Minibinder variants against a DNA-binding protein from Desulfurococcales

The target is a Desulfurococcales DNA-binding protein, or possibly one domain of it: MSIRPQFAFQIFRGVKKFELRRWIGVPIEEGSIVVVYVSGNVRAIMGEFKVGKVISGRPEDVWREVIRHPSPGIDHDDWAYIRGANKALALEVVNAVLYPRKVTLEELRRVIPGWMPPLSYKVLREGDPVYELIIRPLRRLIGRS

Starting minibinder: MVTRKQLSDLVERIKEAIDEGKRDTPEYQKLKDQLKQYYEEYSANPENKQVAQQALDVIKGPR

Structure prediction before any mutation:
């Protein structure tokens, strides 16, 4: 998942309890592991979180449900992002953790020529080079494989 | 012809400009215009339309 520095750091500090996305036709399930690529001026894979609750529906309904949670860590920028979408997702952030080292876009492209961050998010599968060569080793370092 | 890499690189430049607070600059307006042009060129192939729309959505406050 590609996330701007402001929101990514809110996730890793534990302030942002929900990550909101526009639906792109790719489901995200409860219990999934989200690997975070921090975009903007960081340009690196920095950590991961586990998906708790998944709320989906019209942006208005998703927003209404998320704001019922105490201190959900969302604001006007989150609403502005999902407003006008046909369908939105809210992903509960669980067990967010920074990897022991960041993997920069430069290193990613050195290991995997032509690698590009997702525009929003994409599914990684066993056998995908970024999963096997980058993610799996990082997850082993934190005791998650 | 606009490639997937050119589109991705432009999206990353736009995200950087937003993070730097440059939304009200002529430089940012040029990036927005370029993204709209890239959207039209890239989405000319119907198989690319969904990806092109994801890129265009960056102007709405990217994630």
């Amino acid at each position: 998942m590609s996330i701007r520095p402001q929101f990514a750091f809110q996730i890793f500090r534990g302030v942002k309890k929900f990550e909101l996305r526009r639906w792109i036709g790719v489901p995200i399930e409860e219990g999934s592991i989200v690997v975070v690529y921090v975009s903007g001026n960081v340009r690196a894979i920095m950590g991961e979180f586990k998906v708790g609750k998944v709320i989906s529906g019209r942006p208005e309904d998703v927003w209404r449900e998320v704001i019922r949670h105490p201190s959900p860590g969302i604001d006007h920028d989150d609403w502005a992002y999902i407003r006008g979408a046909n369908k939105a997702l809210a992903l509960e952030v669980v067990n967010a953790v920074l990897y022991p080292r960041k993997v920069t876009l430069e290193e990613l492209r050195r290991v995997i020529p032509g690698w590009m961050p997702p525009l929003s998010y994409k599914v990684l599968r066993e056998g995908d080079p970024v999963y096997e060569l980058i993610i799996r080793p990082l997850r082993r370092l934190i005791g998650r494989s | 012809m606009v490639t997937r890499k050119q589109l991705s690189d432009l999206v990353e430049r736009i995200k950087e400009a937003i993070d730097e607070g440059k939304r009200d600059t002529p430089e940012y307006q040029k990036l927005k215009d370029q993204l709209k042009q890239y959207y039209e060129e890239y989405s000319a192939n119907p198989e690319n339309k969904q990806v092109a729309q994801q890129a265009l959505d960056v102007i709405k406050g990217p994630r």

All structures and binding effects described here are computational predictions, and none has been measured experimentally.

1. E12K/K60D/P62L scores below the starting design, which serves as the reference until a variant surpasses it. The mutations reverse a charge in each of binder helices 1 and 3 and replace a loop proline. Neither design adopts a reliable position on the target, so contacts cannot explain the difference.

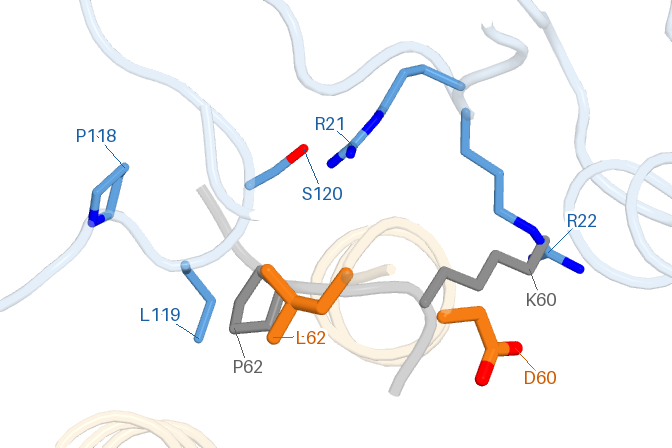
P62L and K60D with target R21, R22, P118 and L119, the old binder overlaid on the new pose (old side chains gray, new ones orange, target residues blue). Dashes in these pictures mark polar contacts in a single prediction; the description keeps to bonds found in a majority of the models.

2. E16K/I18P/R63H gives a predicted loss. Proline at binder position 18 may disturb helix 1, since it cannot donate a backbone hydrogen bond. The binding mode remains uncertain, however, and this effect cannot be separated from the nearby charge reversal or the replacement of the terminal arginine.

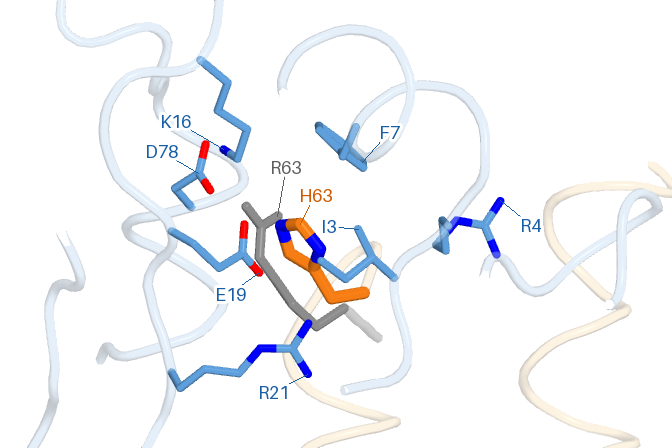
R63H with target R4, F7, E19, R21 and D78.

3. K15H/Q54D/A55S is predicted to be harmful. It shortens a basic side chain in helix 1 and places an acid and a hydroxyl group side by side in helix 3. Without a dependable model of either complex, the loss cannot be traced to an interaction.

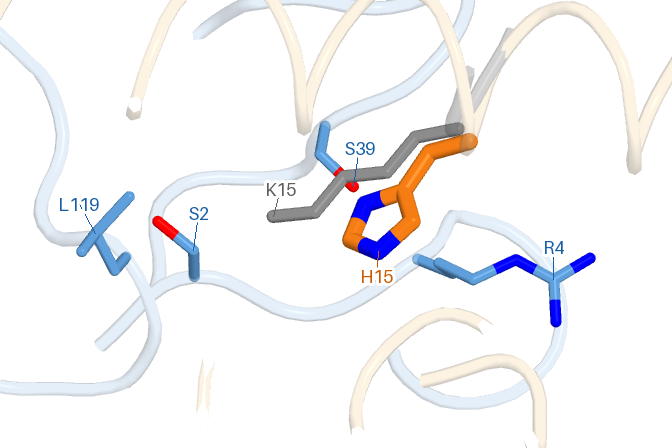
K15H with target S2, R4, S39 and L119.

4. With D9W/E16Q/R63F, predicted affinity falls. Helix 1 gives up acidic groups, and aromatic rings appear there and at the binder's C terminus. The added hydrophobic surface does not produce a well-defined complex, and the starting design remains the reference.

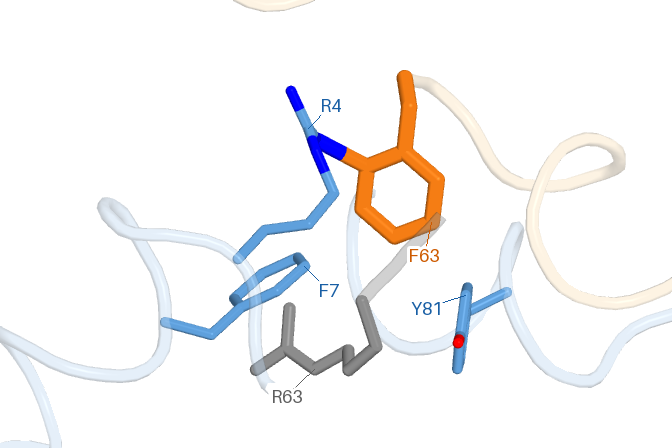
R63F with target R4, F7 and Y81, the old binder overlaid on the new pose.

5. K5L/K15R/D19E yields a predicted gain and becomes the reference. The binder now takes a defined position, with all three new helix 1 residues on the target. L5 packs against target M116, R15 hydrogen-bonds to the backbone of target P118 and L119, and E19 forms a salt bridge with target R4 while resting on P5 and G40. Leucine suits a nonpolar methionine, arginine offers several donors to backbone carbonyls, and glutamate reaches farther than aspartate. Each may contribute, but their effects are not separated.

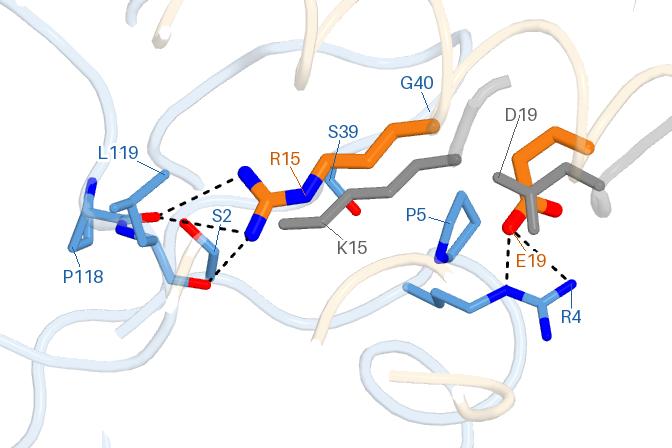
K15R and D19E with target R4, P5, G40, P118 and L119.

6. E19Q scores about level with the reference and is not carried forward. Binder Q19 loses the salt bridge to target R4, keeps the packing on target P5 and G40, and also meets N41. This suggests that side-chain length and packing matter more here than charge, or that the new contact compensates.

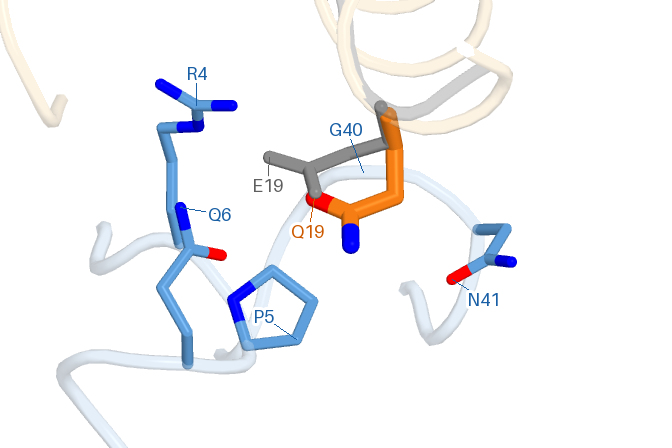
E19Q with target R4, P5, G40 and N41.

7. R4S/E12P/E19Q brings a large predicted loss, and the binder's placement becomes uncertain. In the reference, binder R4 lies against target M116 and L119. Binder E12 hydrogen-bonds to target Y37, bonds through its backbone to R43 and packs against P117. Because E19Q alone is tolerated, the likelier causes are the shortened side chain at position 4 and a proline that could distort the middle of helix 1.

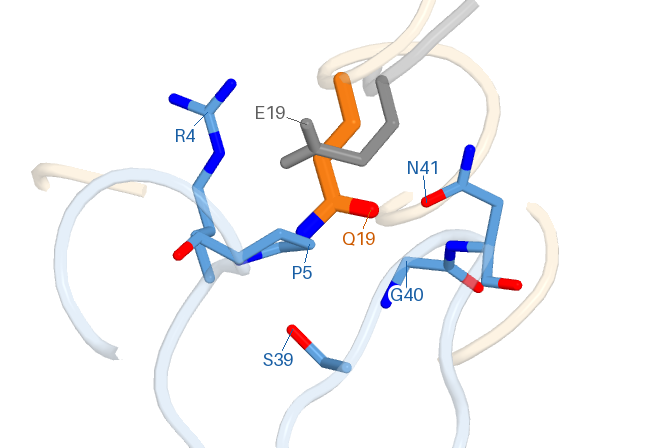
E19Q with target R4, P5, G40 and N41, the variant overlaid on the earlier pose.

8. P62K is predicted to be harmless but offers no advantage, so the reference stands. In the binder's C-terminal loop, P62 makes a backbone hydrogen bond to target R4 and contacts D77, whereas K62 lies against target F7 and Y81. The lysine's aliphatic stem suits these aromatic rings, and the two sets of contacts appear to be of similar value.

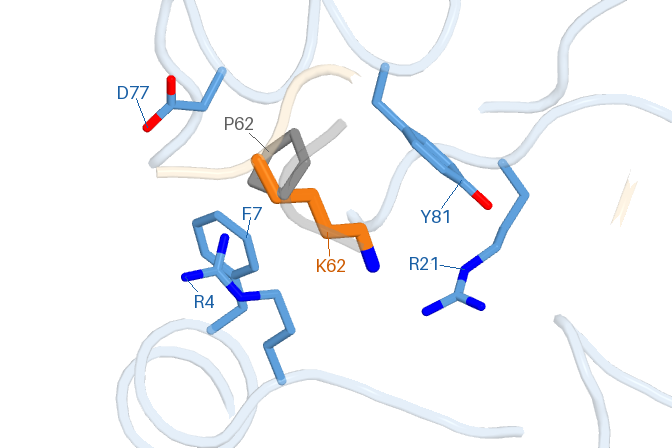
P62K with target R4, F7, D77 and Y81.

9. L5K/E19D/K36Y scores far below the reference, with no trustworthy binding mode. Binder positions 5 and 19 revert to their starting residues, removing the leucine on target M116 and shortening the acid that reaches target R4, P5 and G40. Binder K36, in helix 2, has no persistent target contact. The reversions are therefore the more plausible cause, although an effect of the tyrosine is not excluded.

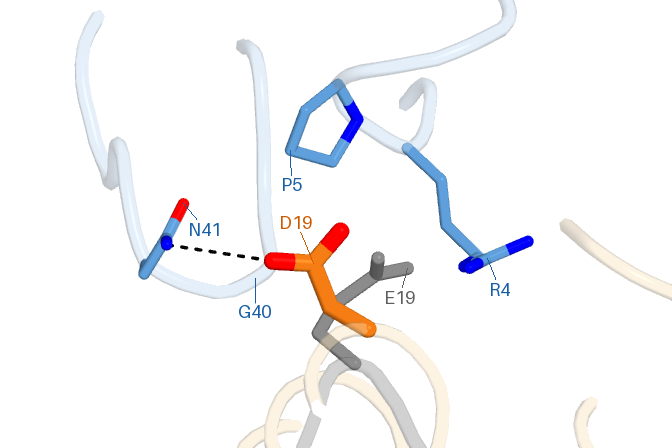
E19D with target R4, P5, G40 and N41.

10. Predicted affinity falls sharply with V11Y/R23W/P62I, and the complex is no longer well defined. Binder V11 sits against target L119 in the reference, where a tyrosine may be too bulky. The loop mutations remove binder R23, which lies near the like-charged target R4, and binder P62, which contacts target R4 and D77. Crowding at position 11 is a reasonable inference, but either loop change could contribute.

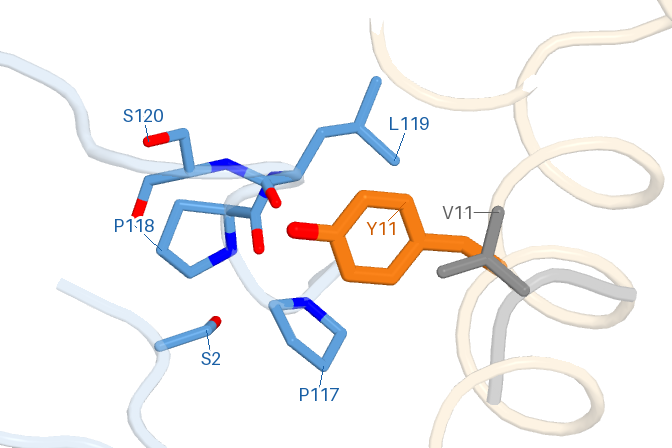
V11Y with target P117, P118, L119 and S120, the variant overlaid on the earlier pose.

11. E12H/R15V/Q54L is predicted to be very harmful, and the binder cannot be placed reliably. Valine cannot reproduce the hydrogen bonds from binder R15 to the backbone of target P118 and L119, and histidine may not replace binder E12 at target Y37 and P117. In helix 3, Q54L alters a residue resting on target I24 and L119. Leucine is chemically compatible with that patch, so the helix 1 mutations seem more likely to be responsible.

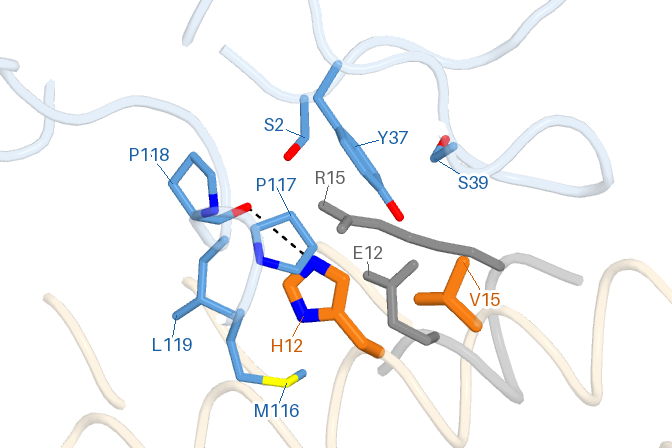
E12H and R15V with target Y37, P117, P118 and L119.

12. E20D/D24G/Q54M scores above the reference and replaces it. Binder D20 hydrogen-bonds to target N41, where E20 had no lasting contact, and binder E16 now also packs against N41. Binder M54 retains the contacts with target I24 and L119, using a flexible nonpolar chain that should suit them better than an amide. Loop position 24 has no stable target contact before or after. Binder R23 and K60 also cease to lie near the like-charged target R4 and R22, respectively. The gain may thus combine hydrogen bonding, packing and reduced repulsion.

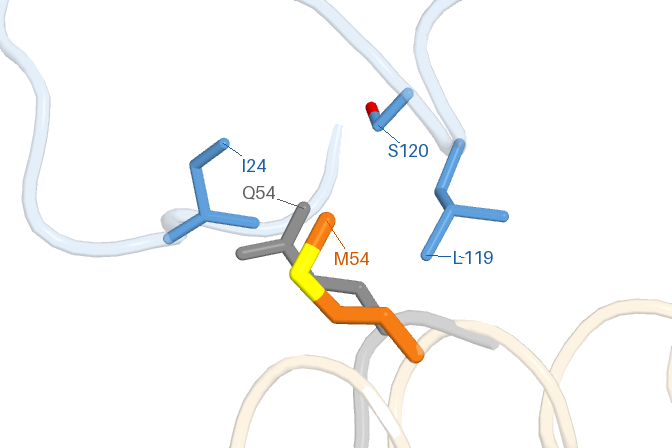
Q54M with target I24, L119 and S120.

13. G61A produces a large predicted gain and is adopted as the reference. The loop glycine has no consistent target contact, and alanine only grazes target R22 and Y81, too little to explain the result directly. Elsewhere, binder V58 gains packing on target L119, and binder R63 forms a backbone-to-backbone hydrogen bond with target R4. In exchange, binder R4 leaves target L119, binder Q50 loses its hydrogen bond to the target I24 backbone, and binder D57 loses its salt bridge to target R22. Alanine permits fewer backbone conformations than glycine and may settle the C-terminal segment into a more favorable arrangement.

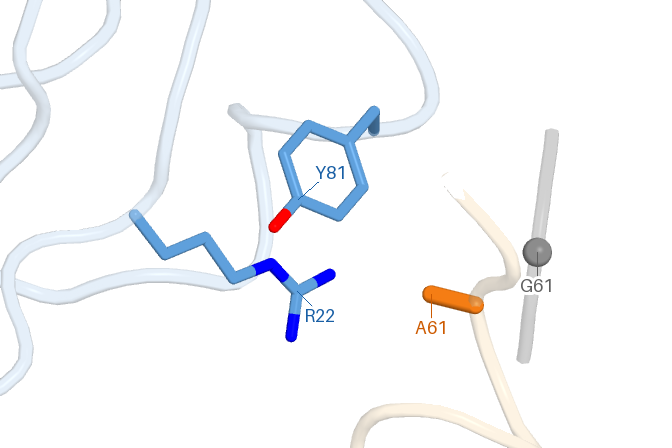
G61A with target R22 and Y81.

14. R4K/S8L/E16V scores far below the reference. Binder K4 does not maintain the arginine's packing on target M116, while binder L8 keeps the serine's M116 contact and adds target L119. Binder V16 still touches target G40 but lacks the glutamate's N41 contact and salt bridge to R43. Binder E12 also loses its backbone hydrogen bond to target R43, and binder R23 again approaches the like-charged target R4. The weakened polar network around R43 may outweigh any benefit of the added packing, though no mutation is tested alone.

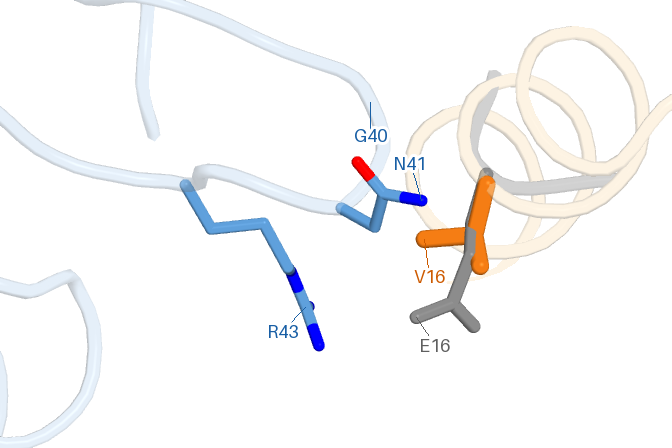
E16V with target G40, N41 and R43.

15. A large predicted loss follows from L5I/D9N/R13L, which leaves the binding mode unresolved. In the reference, binder L5 packs against target G114 and M116, binder D9 pairs with target R109, and binder R13 only brushes target R43. Neutral asparagine cannot preserve the salt bridge, and β-branched isoleucine may fit less well than leucine. Either could account for the result, as could an indirect effect of R13L.

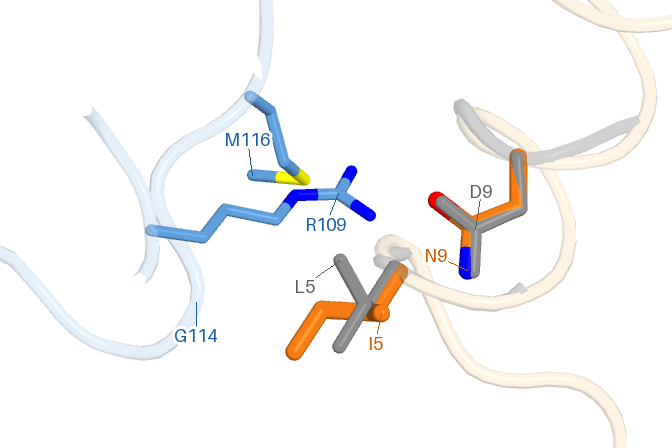
L5I and D9N with target R109, G114 and M116, the variant overlaid on the earlier pose.

16. With P62R, predicted affinity falls steeply. Position 62 makes only marginal contacts, with target R4 and Y81 as proline and with R4 and D77 as arginine. However, binder V58 leaves target L119, binder R63 loses its backbone bond to target R4, and binder L5 leaves target G114. The V58 and R63 contacts are those acquired with G61A. Since lysine is tolerated at position 62 in variant 8, proline may become important only in the later arrangement of the loop, or arginine may be harder to accommodate than lysine.

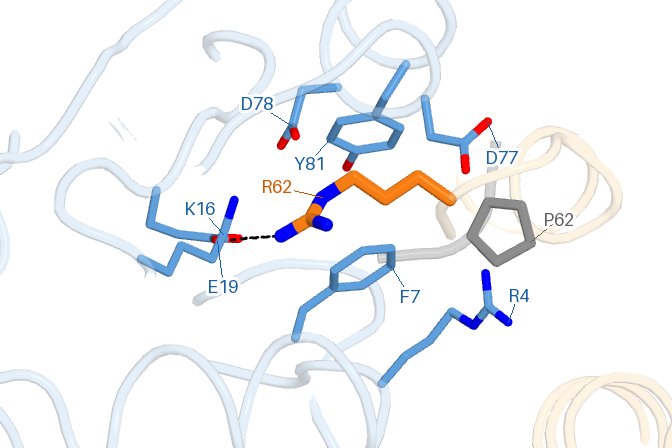
P62R with target R4, F7, D77 and Y81, the old binder overlaid on the new pose.

The best design overall is variant 13, which carries K5L/K15R/D19E/E20D/D24G/Q54M/G61A. It scores far above the starting design and has a confidently predicted interface.

Final sequence: MVTRLQLSDLVERIREAIEDGKRGTPEYQKLKDQLKQYYEEYSANPENKQVAQMALDVIKAPR

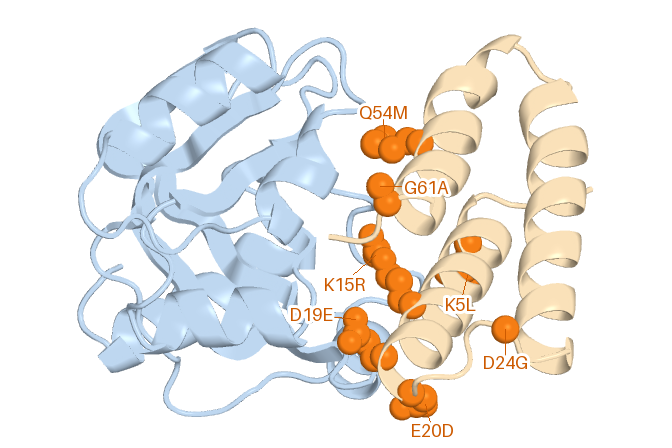
The final complex, with the target pale blue, the binder pale orange and side chains that differ from the start as orange spheres.

The predictions favor a binder whose helix 1 matches both a nonpolar and a polar part of the target. On the target loop from G114 to L119, binder R4, L5 and S8 meet M116, V11 meets L119 and E12 meets P117, while R15 bonds to the L119 backbone. The preferred pattern is leucine at 5, a compact hydrophobic residue at 11 and a long hydrogen-bond donor at 15. Acids serve the polar sites: binder D9 pairs with target R109, binder E16 with target R43, and binder D20 with target N41. Binder position 19, beside target R4, P5 and G40, accepts glutamate or glutamine. Most of these preferences are inferred from combined mutations.

In helix 3, the models favor nonpolar M54, A55 and V58 around target L119, with M54 also reaching target I24. Alanine at 61 and proline at 62 have the most direct support, from single mutations. They appear to position binder R63, which packs against target F7, R21 and Y81 and forms salt bridges with target E19 and D78, despite the nearby positive charges of target K16 and R21.

The predictions argue against proline within helix 1, a bulky ring at 11, shorter side chains at 15 and 19, loss of the acids at 9 and 16, and, in the final loop arrangement, glycine at 61 or arginine at 62.